Side-chain replacements in a minibinder against a CheY-like protein

A methionine on a helix of the target, a CheY-like chemotaxis protein from Azospirillum, lay at the middle of the binding site, in a nonpolar patch bordered by acidic residues. The starting design, a 71-residue minibinder, covered this patch with its first two helices. All structures and binding outcomes described here were computed, and none was measured at the bench.

Target sequence: METNRLNPVTPATVLVVEDEALVRMMTVDLIEDMGYRVIDAGSAEEALEHIRDEPRIDVLFTDIRMPGLDGFALAERVRALRPSIKVIYATGYADMERTPSPHAIGPLLRKPYEPDKLNETIQQAMADI

Starting binder sequence: SPEEREAGIEFHERELIIVAKHEDDMEKLRNFLVHGPIYIAYLRAHGRDASVVQQAYDIAKRRLEELERQQ

Predicted complex (target, then binder):
């Protein structure tokens, strides 16, 4: 149905991957307030379950440092399953002083990120679709 | 809809309070205390009620102080 692509009314879907529940819950609420549909995961493994199960995920917003599979490895696996997905990383303050990983496939946001900067980053990612 | 998003936000804010009361990991509490003020400022700047998130912040701060005394 060409009409749906030309005039989409469904909000973009962001998968938030954050292992710390308090930070994750605030992040979910923040992104929902911006007008996006949000799916959250407390681990890379849970995120991969959502990638298999959800019909639409437009943006992966993931911590880099997580127990088990890190955000770079997660993003690689997610991109293999969903080639069009856009990736945004959240990084700790100390990591900003280092050369970005050659494995990064999207922009990095320094934690604690400004909400308006996060929204701008999501909007820019969606504009590339 | 805006109503559905608002209801989801209200649900998650009540969950914040519950999680803050029971969190035993001091680094997770410290990280929440770093992020919380930024979110509270955002809510206030956009005319939103920040009282539930502020309550969760205060609870997390008290919880961290309690755990530090046990060290």
């Amino acid at each position: 149905m060409e009409t749906n692509r030309l005039n989409p009314v469904t909000p973009a879907t962001v998968l938030v991957v954050e292992d710390e529940a308090l930070v994750r819950m605030m992040t979910v609420d923040l992104i929902e307030d911006m007008g996006y549909r949000v799916i959250d995961a407390g681990s890379a493994e849970e995120a991969l379950e959502h990638i298999r199960d959800e019909p639409r995920i437009d943006v992966l917003f993931t911590d880099i440092r997580m127990p088990g599979l890190d955000g770079f490895a997660l993003a690689e696996r997610v991109r293999a399953l969903r080639p069009s997905i856009k990736v945004i990383y959240a990084t700790g303050y100390a990591d900003m002083e280092r050369t970005p990983s050659p494995h990064a496939i999207g922009p990095l946001l320094r934690k604690p990120y400004e909400p308006d900067k996060l929204n701008e980053t999501i909007q820019q990612a969606m504009a590339d679709i | 809809s805006p109503e559905e998003r608002e209801a989801g936000i209200e649900f998650h804010e009540r969950e914040l309070i519950i999680v803050a009361k029971h969190e035993d990991d001091m680094e997770k509490l410290r990280n929440f205390l770093v992020h919380g003020p930024i979110y509270i400022a955002y809510l206030r700047a956009h005319g939103r009620d920040a009282s539930v998130v502020q309550q969760a912040y205060d609870i997390a701060k008290r919880r961290l102080e309690e755990l530090e005394r046990q060290q």

Each variant was made from the best design up to that point, called the baseline, and compared with it.

Variant 1. Binder glutamate 15, which rested against target Met25, was changed to valine, and tyrosine 42 to isoleucine. The tyrosine had touched the target's Leu30 and Pro115 and hydrogen-bonded to its Asp33. The calculation strongly disfavored the pair. No reliable pose emerged. Isoleucine lacks the reach and hydroxyl of tyrosine, a plausible cost, but the two effects could not be separated.

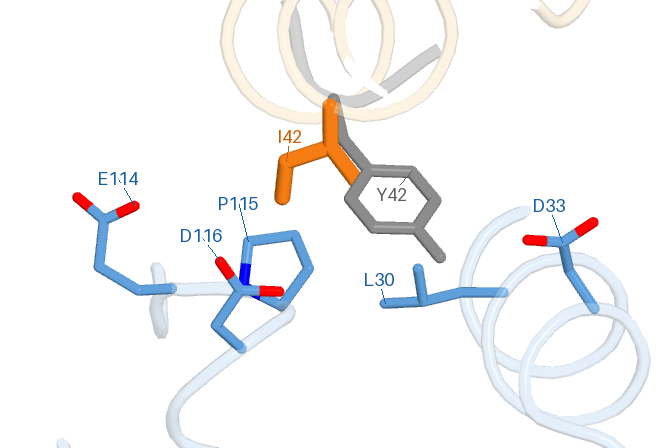
Tyrosine 42 to isoleucine, laid onto the baseline pose, with the old side chain gray, the new one orange, and target residues including Leu30, Asp33 and Pro115 blue. Dashes in these pictures mark polar contacts in a single prediction; the text goes by what most predictions agree on, which may be fewer bonds.

Variant 2. In the binder's first helix, valine 19, which lay against target Leu22 and Met25, was changed to threonine. Predicted affinity was higher, and this became the baseline. Thr19 kept only the Leu22 contact. Threonine resembles valine in shape but swaps a methyl for a hydroxyl, which may suit a partly exposed edge, although the contacts did not explain the gain.

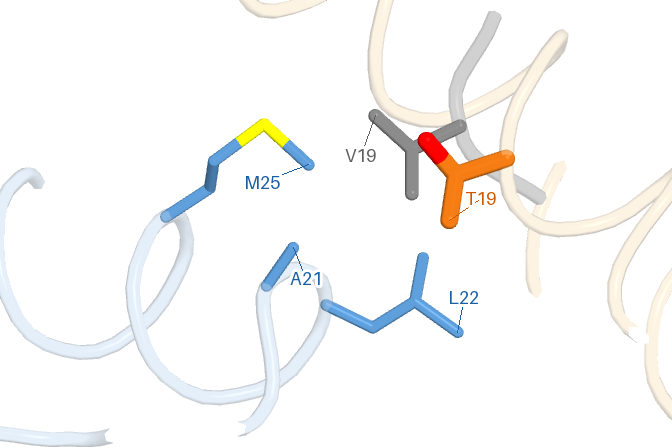
Valine 19 to threonine, beside target Ala21, Leu22 and Met25.

Variant 3. The binder's second helix took two replacements, asparagine 31 to leucine and tyrosine 39 to leucine. Asn31 had hydrogen-bonded to target Glu20, while Tyr39 had covered target Met26 and Leu30. The variant was predicted to bind far more weakly, and its placement was uncertain. Leucine can neither supply the amide's hydrogen bond nor match a broad aromatic ring, so either replacement could have been responsible.

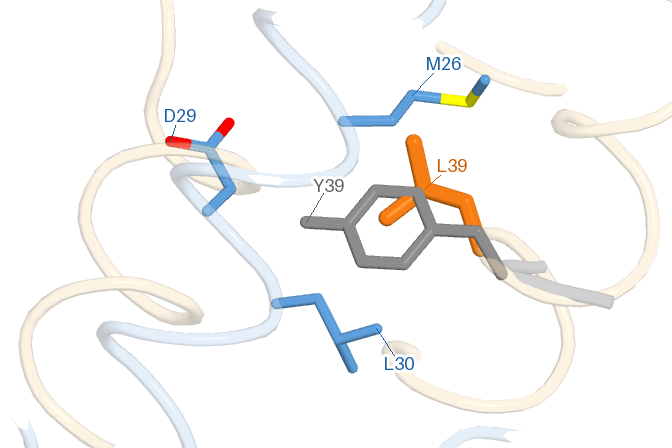
Tyrosine 39 to leucine, laid onto the baseline pose near target Met26, Asp29 and Leu30.

Variant 4. Glycine 36, in the binder's second helix and only grazing target Met26, was changed to tyrosine. The calculation favored the replacement, and it was carried forward. Tyr36 lay against Met26 and hydrogen-bonded to the backbone of target Leu22. Elsewhere, binder Arg5 gained salt bridges to target Asp29 and Glu32, and binder Tyr39 took over from His12 in hydrogen-bonding to Asp29. Binder Leu16 and Phe32 lost touch with Leu22 and Met26, respectively. The benefit may have come from the ring or from this wider rearrangement.

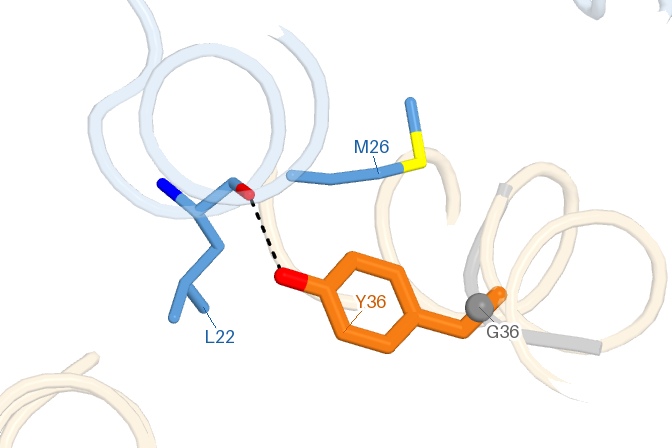
Glycine 36 to tyrosine, with target Leu22 and Met26.

Variant 5. Isoleucine 9, which brushed target Asp29 from the binder's first helix, was changed to alanine. Predicted affinity was lower. Ala9 made no lasting contact with the target, and binder Arg5 lost its salt bridges to target Asp29, Glu32 and Asp33. The bulky isoleucine, one helical turn from the arginine, may have helped hold that flexible side chain toward the acids.

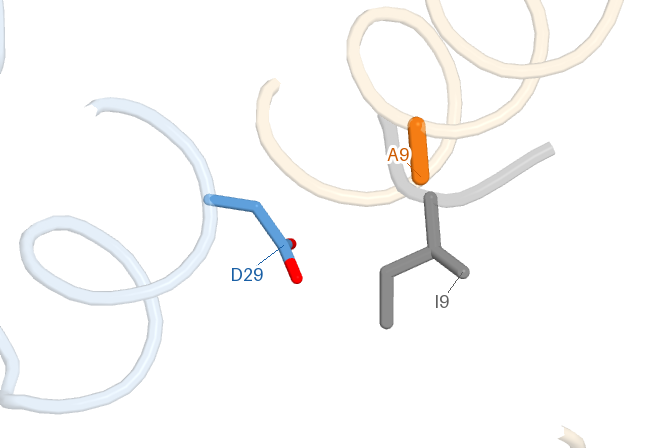
Isoleucine 9 to alanine, near target Asp29.

Variant 6. Binder glutamate 13, a first-helix residue with no persistent target contact, was changed to asparagine, and tyrosine 36 back to glycine. The tyrosine had engaged target Met26 and the Leu22 backbone. This combination was predicted to bind more tightly and became the baseline. Neither new residue held a target contact, but binder Val34 now reached target Tyr93, and binder His35 reached target Tyr113. Removing a negative charge near an acidic surface may have helped, though neither replacement could be credited alone.

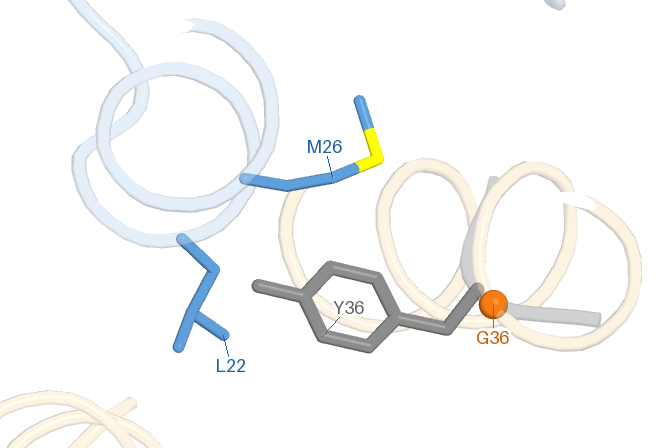
Tyrosine 36 to glycine, with target Leu22 and Met26.

Variant 7. Arginine 48, in a binder loop and salt-bridged to target Asp29 and Asp33, was changed to histidine. Predicted affinity fell sharply. His48 made only glancing contact with Asp33. Histidine is shorter and mostly uncharged at neutral pH, so this single replacement suggested that the position needed a positive charge on a long side chain.

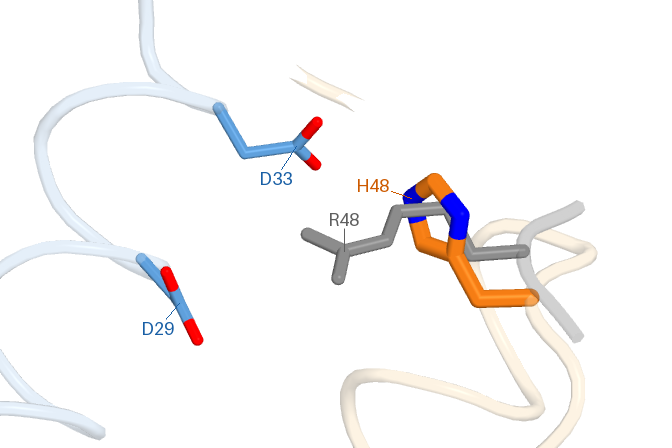
Arginine 48 to histidine, facing target Asp29 and Asp33.

Variant 8. Early in the binder's second helix, lysine 28 was changed to arginine and asparagine 31 to serine. Both had touched target Glu20, the asparagine with a hydrogen bond. The result was heavily disfavored by the calculation. Yet Arg28 still met Glu20 and added a salt bridge to target Asp19, and Ser31 kept the hydrogen bond. The smaller serine no longer nestled against Glu20, and binder His35 lost target Tyr113, but these shifts hardly explained so large a drop.

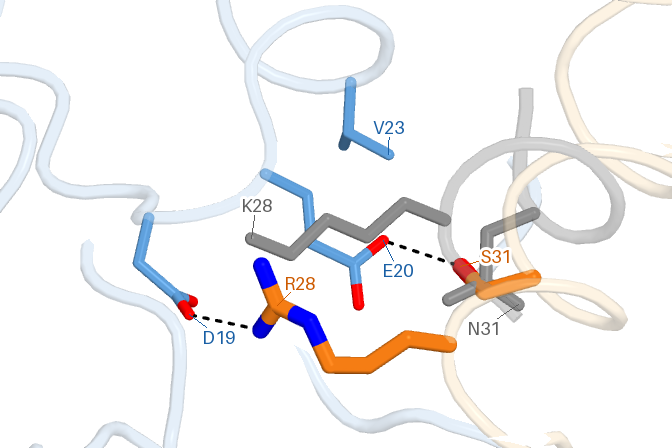
Lysine 28 to arginine and asparagine 31 to serine, with target Asp19, Glu20 and Val23.

Variant 9. Binder arginine 5 was changed to asparagine and tyrosine 39 to alanine. Arg5 had leaned on target Glu32 and paired with Asp33, while Tyr39 had spanned target Met26, Asp29 and Leu30, hydrogen-bonding to the aspartate. Binding was predicted to be much weaker. Asn5 fell out of contact, Ala39 retained only Met26 and Leu30, and binder His12 left target Met25 and Asp29. New nonpolar contacts, such as binder Tyr42 with target Met34, apparently could not offset the lost hold on the acids.

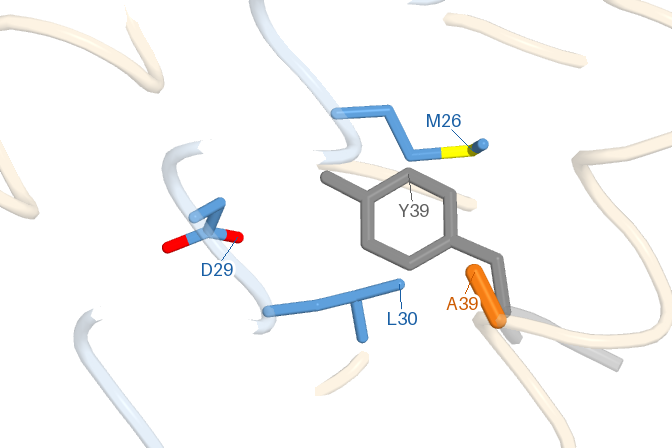
Tyrosine 39 to alanine, with target Met26, Asp29 and Leu30.

Variant 10. In the binder's second helix, phenylalanine 32, which sat against target Leu22, was changed to tyrosine, and tyrosine 42 to glutamine. Tyr42 had touched target Leu30 and Pro115 and hydrogen-bonded to Asp33. Predicted affinity was far lower. Tyr32 kept Leu22, but Gln42 held only Leu30, and binder Thr19 came away from target Leu22 and Met25. As in variant 1, losing Tyr42 was a likely cause, though again it was not isolated.

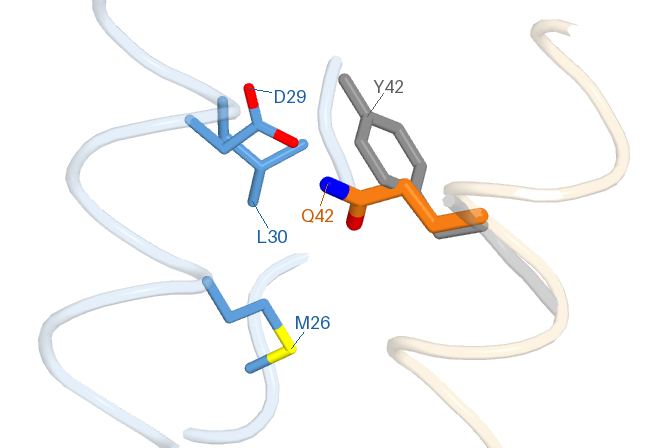
Tyrosine 42 to glutamine, with the baseline binder laid onto the new pose near target Met26, Asp29 and Leu30.

Variant 11. Histidine 35, midway along the binder's second helix, was changed to leucine. It had sat among the target's Val23, Met26, Lys111, Pro112 and Tyr113. The calculation disfavored this replacement. Leu35 preserved the contacts with Val23, Met26 and Pro112 but lost Lys111 and Tyr113, and binder Val34 lost target Tyr93. A flat, polar ring probably fitted this junction of helix and loop better than a branched hydrocarbon.

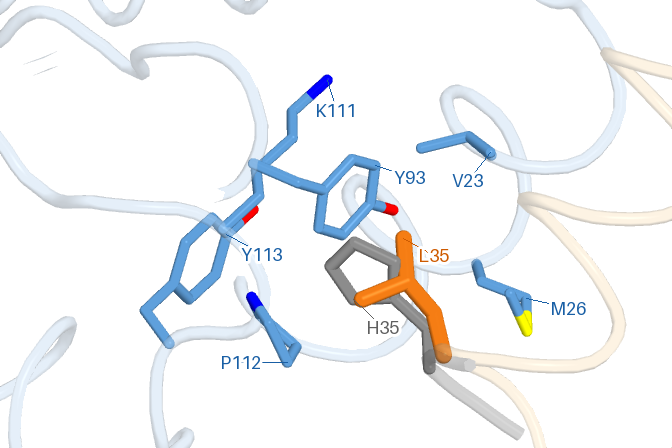
Histidine 35 to leucine, among target Val23, Met26, Tyr93, Lys111, Pro112 and Tyr113.

Variant 12. Binder glutamate 15, now only skimming target Met25, was changed to glutamine, and glutamate 23, a loop residue resting on target Leu22, to tyrosine. The variant was predicted to bind more weakly. Gln15 remained marginal, while Tyr23 touched target Ala21 and Leu22 and hydrogen-bonded to the Ala21 backbone. Binder His35 lost target Tyr113, so the added contact at the rim may have disturbed the central fit.

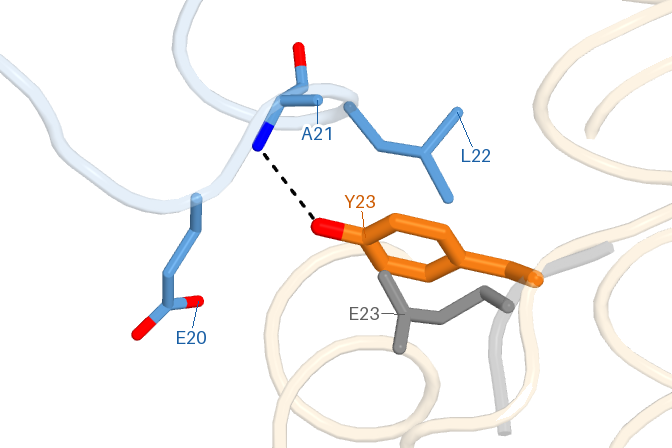
Glutamate 23 to tyrosine, beside target Glu20, Ala21 and Leu22.

Variant 13. Binder arginine 5 was changed to histidine and arginine 48 to proline. Both had formed salt bridges to target Asp33, with Arg5 also touching target Glu32 and Arg48 bridging to target Asp29. The calculation disfavored the pair by a wide margin. His5 scarcely reached Glu32, Pro48 had no stable partner, and contacts with target Tyr93 and Tyr113 disappeared. Loss of positive charge was the likely reason, in keeping with variant 7.

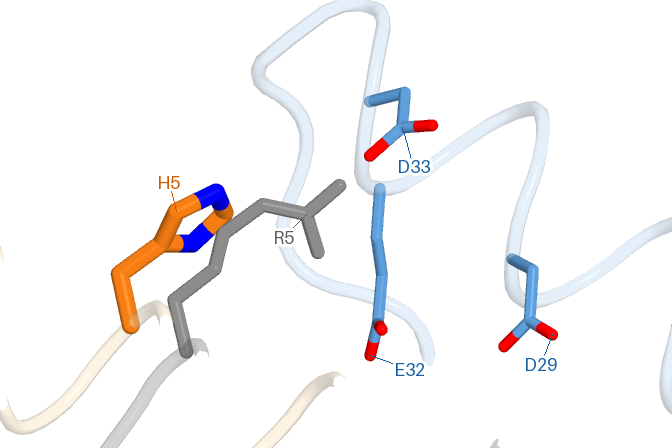
Arginine 5 to histidine, near target Asp29, Glu32 and Asp33.

Variant 14. Binder arginine 5, the partner of target Glu32 and Asp33, was changed to tyrosine, and leucine 43, in faint contact with target Asp29, to lysine. Predicted affinity was much lower. Tyr5 did not engage the target, whereas Lys43 formed salt bridges to Asp29 and Asp33 from the second helix. Binder His12 lost target Met25 and Asp29. Perhaps the location of the charge mattered, with Arg5 tethering the first helix in a way that Lys43 could not.

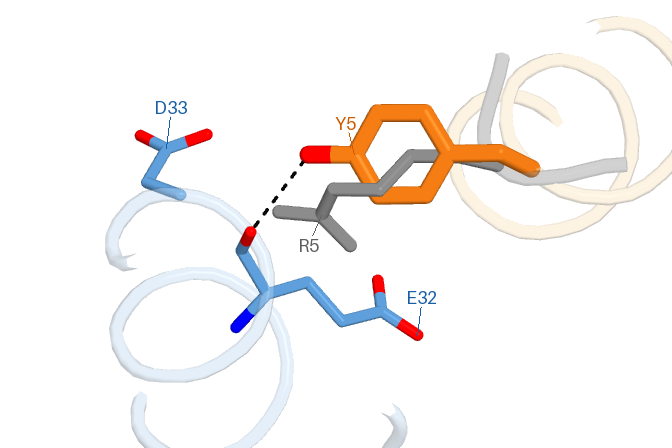
Arginine 5 to tyrosine, with the baseline binder laid onto the new pose near target Glu32 and Asp33.

Variant 15. Binder leucine 16, against target Met25, was changed to phenylalanine, and isoleucine 38, against target Pro112 and Pro115, to valine. Predicted affinity was essentially unchanged, and the baseline stayed. Val38 kept both prolines, and Phe16 spread across target Leu22, Met25 and Met26. However, binder Thr19 lost Met25 and binder Glu23 lost Leu22, so gains and losses may have cancelled.

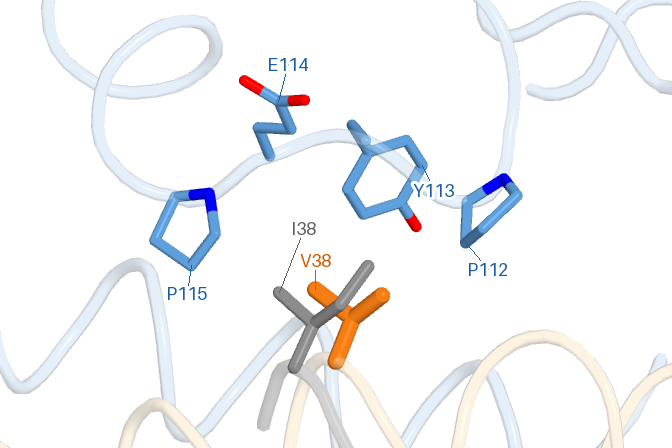
Isoleucine 38 to valine, alongside target Pro112, Tyr113, Glu114 and Pro115.

Variant 16. Binder asparagine 31 was changed to leucine and tyrosine 39 to asparagine. They had hydrogen-bonded to target Glu20 and Asp29, respectively, with the tyrosine also covering target Met26 and Leu30. Far weaker binding was predicted, and the complex could not be modelled with confidence. As in variant 3, a nonpolar group facing Glu20, the missing ring, or both might have been to blame.

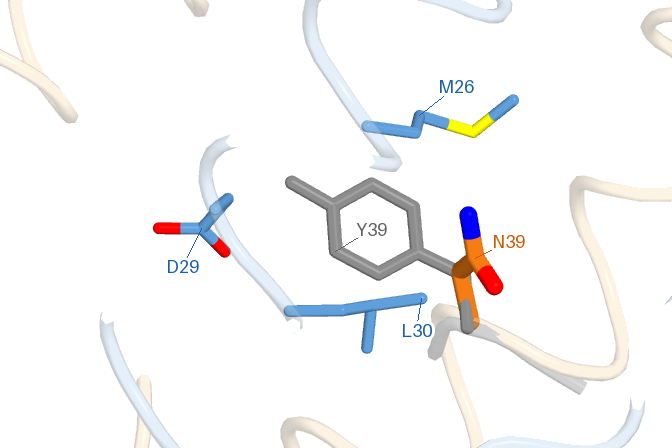
Tyrosine 39 to asparagine, with target Met26, Asp29 and Leu30.

The best design overall was variant 6, which the calculation strongly favored over the start and whose interface was predicted with confidence. It carried glutamate 13 to asparagine and valine 19 to threonine, with position 36 back at its original glycine.

Final binder sequence: SPEEREAGIEFHNRELIITAKHEDDMEKLRNFLVHGPIYIAYLRAHGRDASVVQQAYDIAKRRLEELERQQ

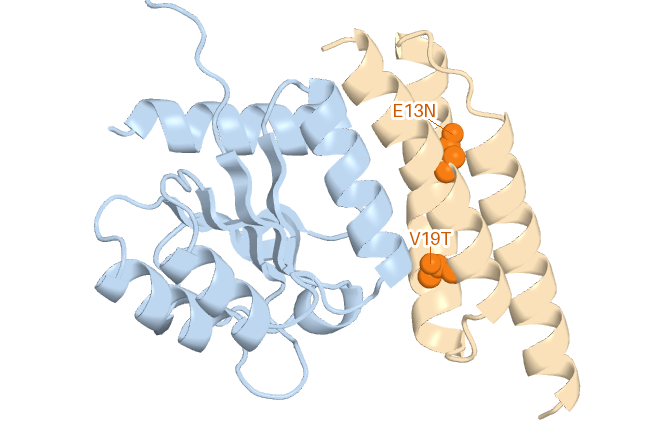
The whole final complex, with the target pale blue, the binder pale orange, and the replaced side chains, Asn13 and Thr19, as orange spheres.

Against this target, the predictions favored a binder whose second helix covered the nonpolar patch with rings that also carried polar groups. Binder His35 fitted between target Met26 and the loop around Pro112, while binder Tyr39 and Tyr42 lay over target Leu30 and hydrogen-bonded to Asp29 and Asp33. Nonpolar side chains at binder positions 16, 32, 34 and 38 completed the cover, and a joint change of size at 16 and 38 was tolerated.

At the edges, the predictions favored long, positive side chains at binder positions 5 and 48, facing the acids around target Asp33, and binder Lys28 and Asn31 beside target Glu20. They also preferred isoleucine to alanine at binder position 9 and threonine to valine at 19. The replacements to avoid were those that removed the two arginines, the two tyrosines, His35 or Asn31, although among these only Arg48 and His35 were tested alone. Extra salt bridges or hydrogen bonds did not reliably raise predicted affinity when existing contacts were given up for them.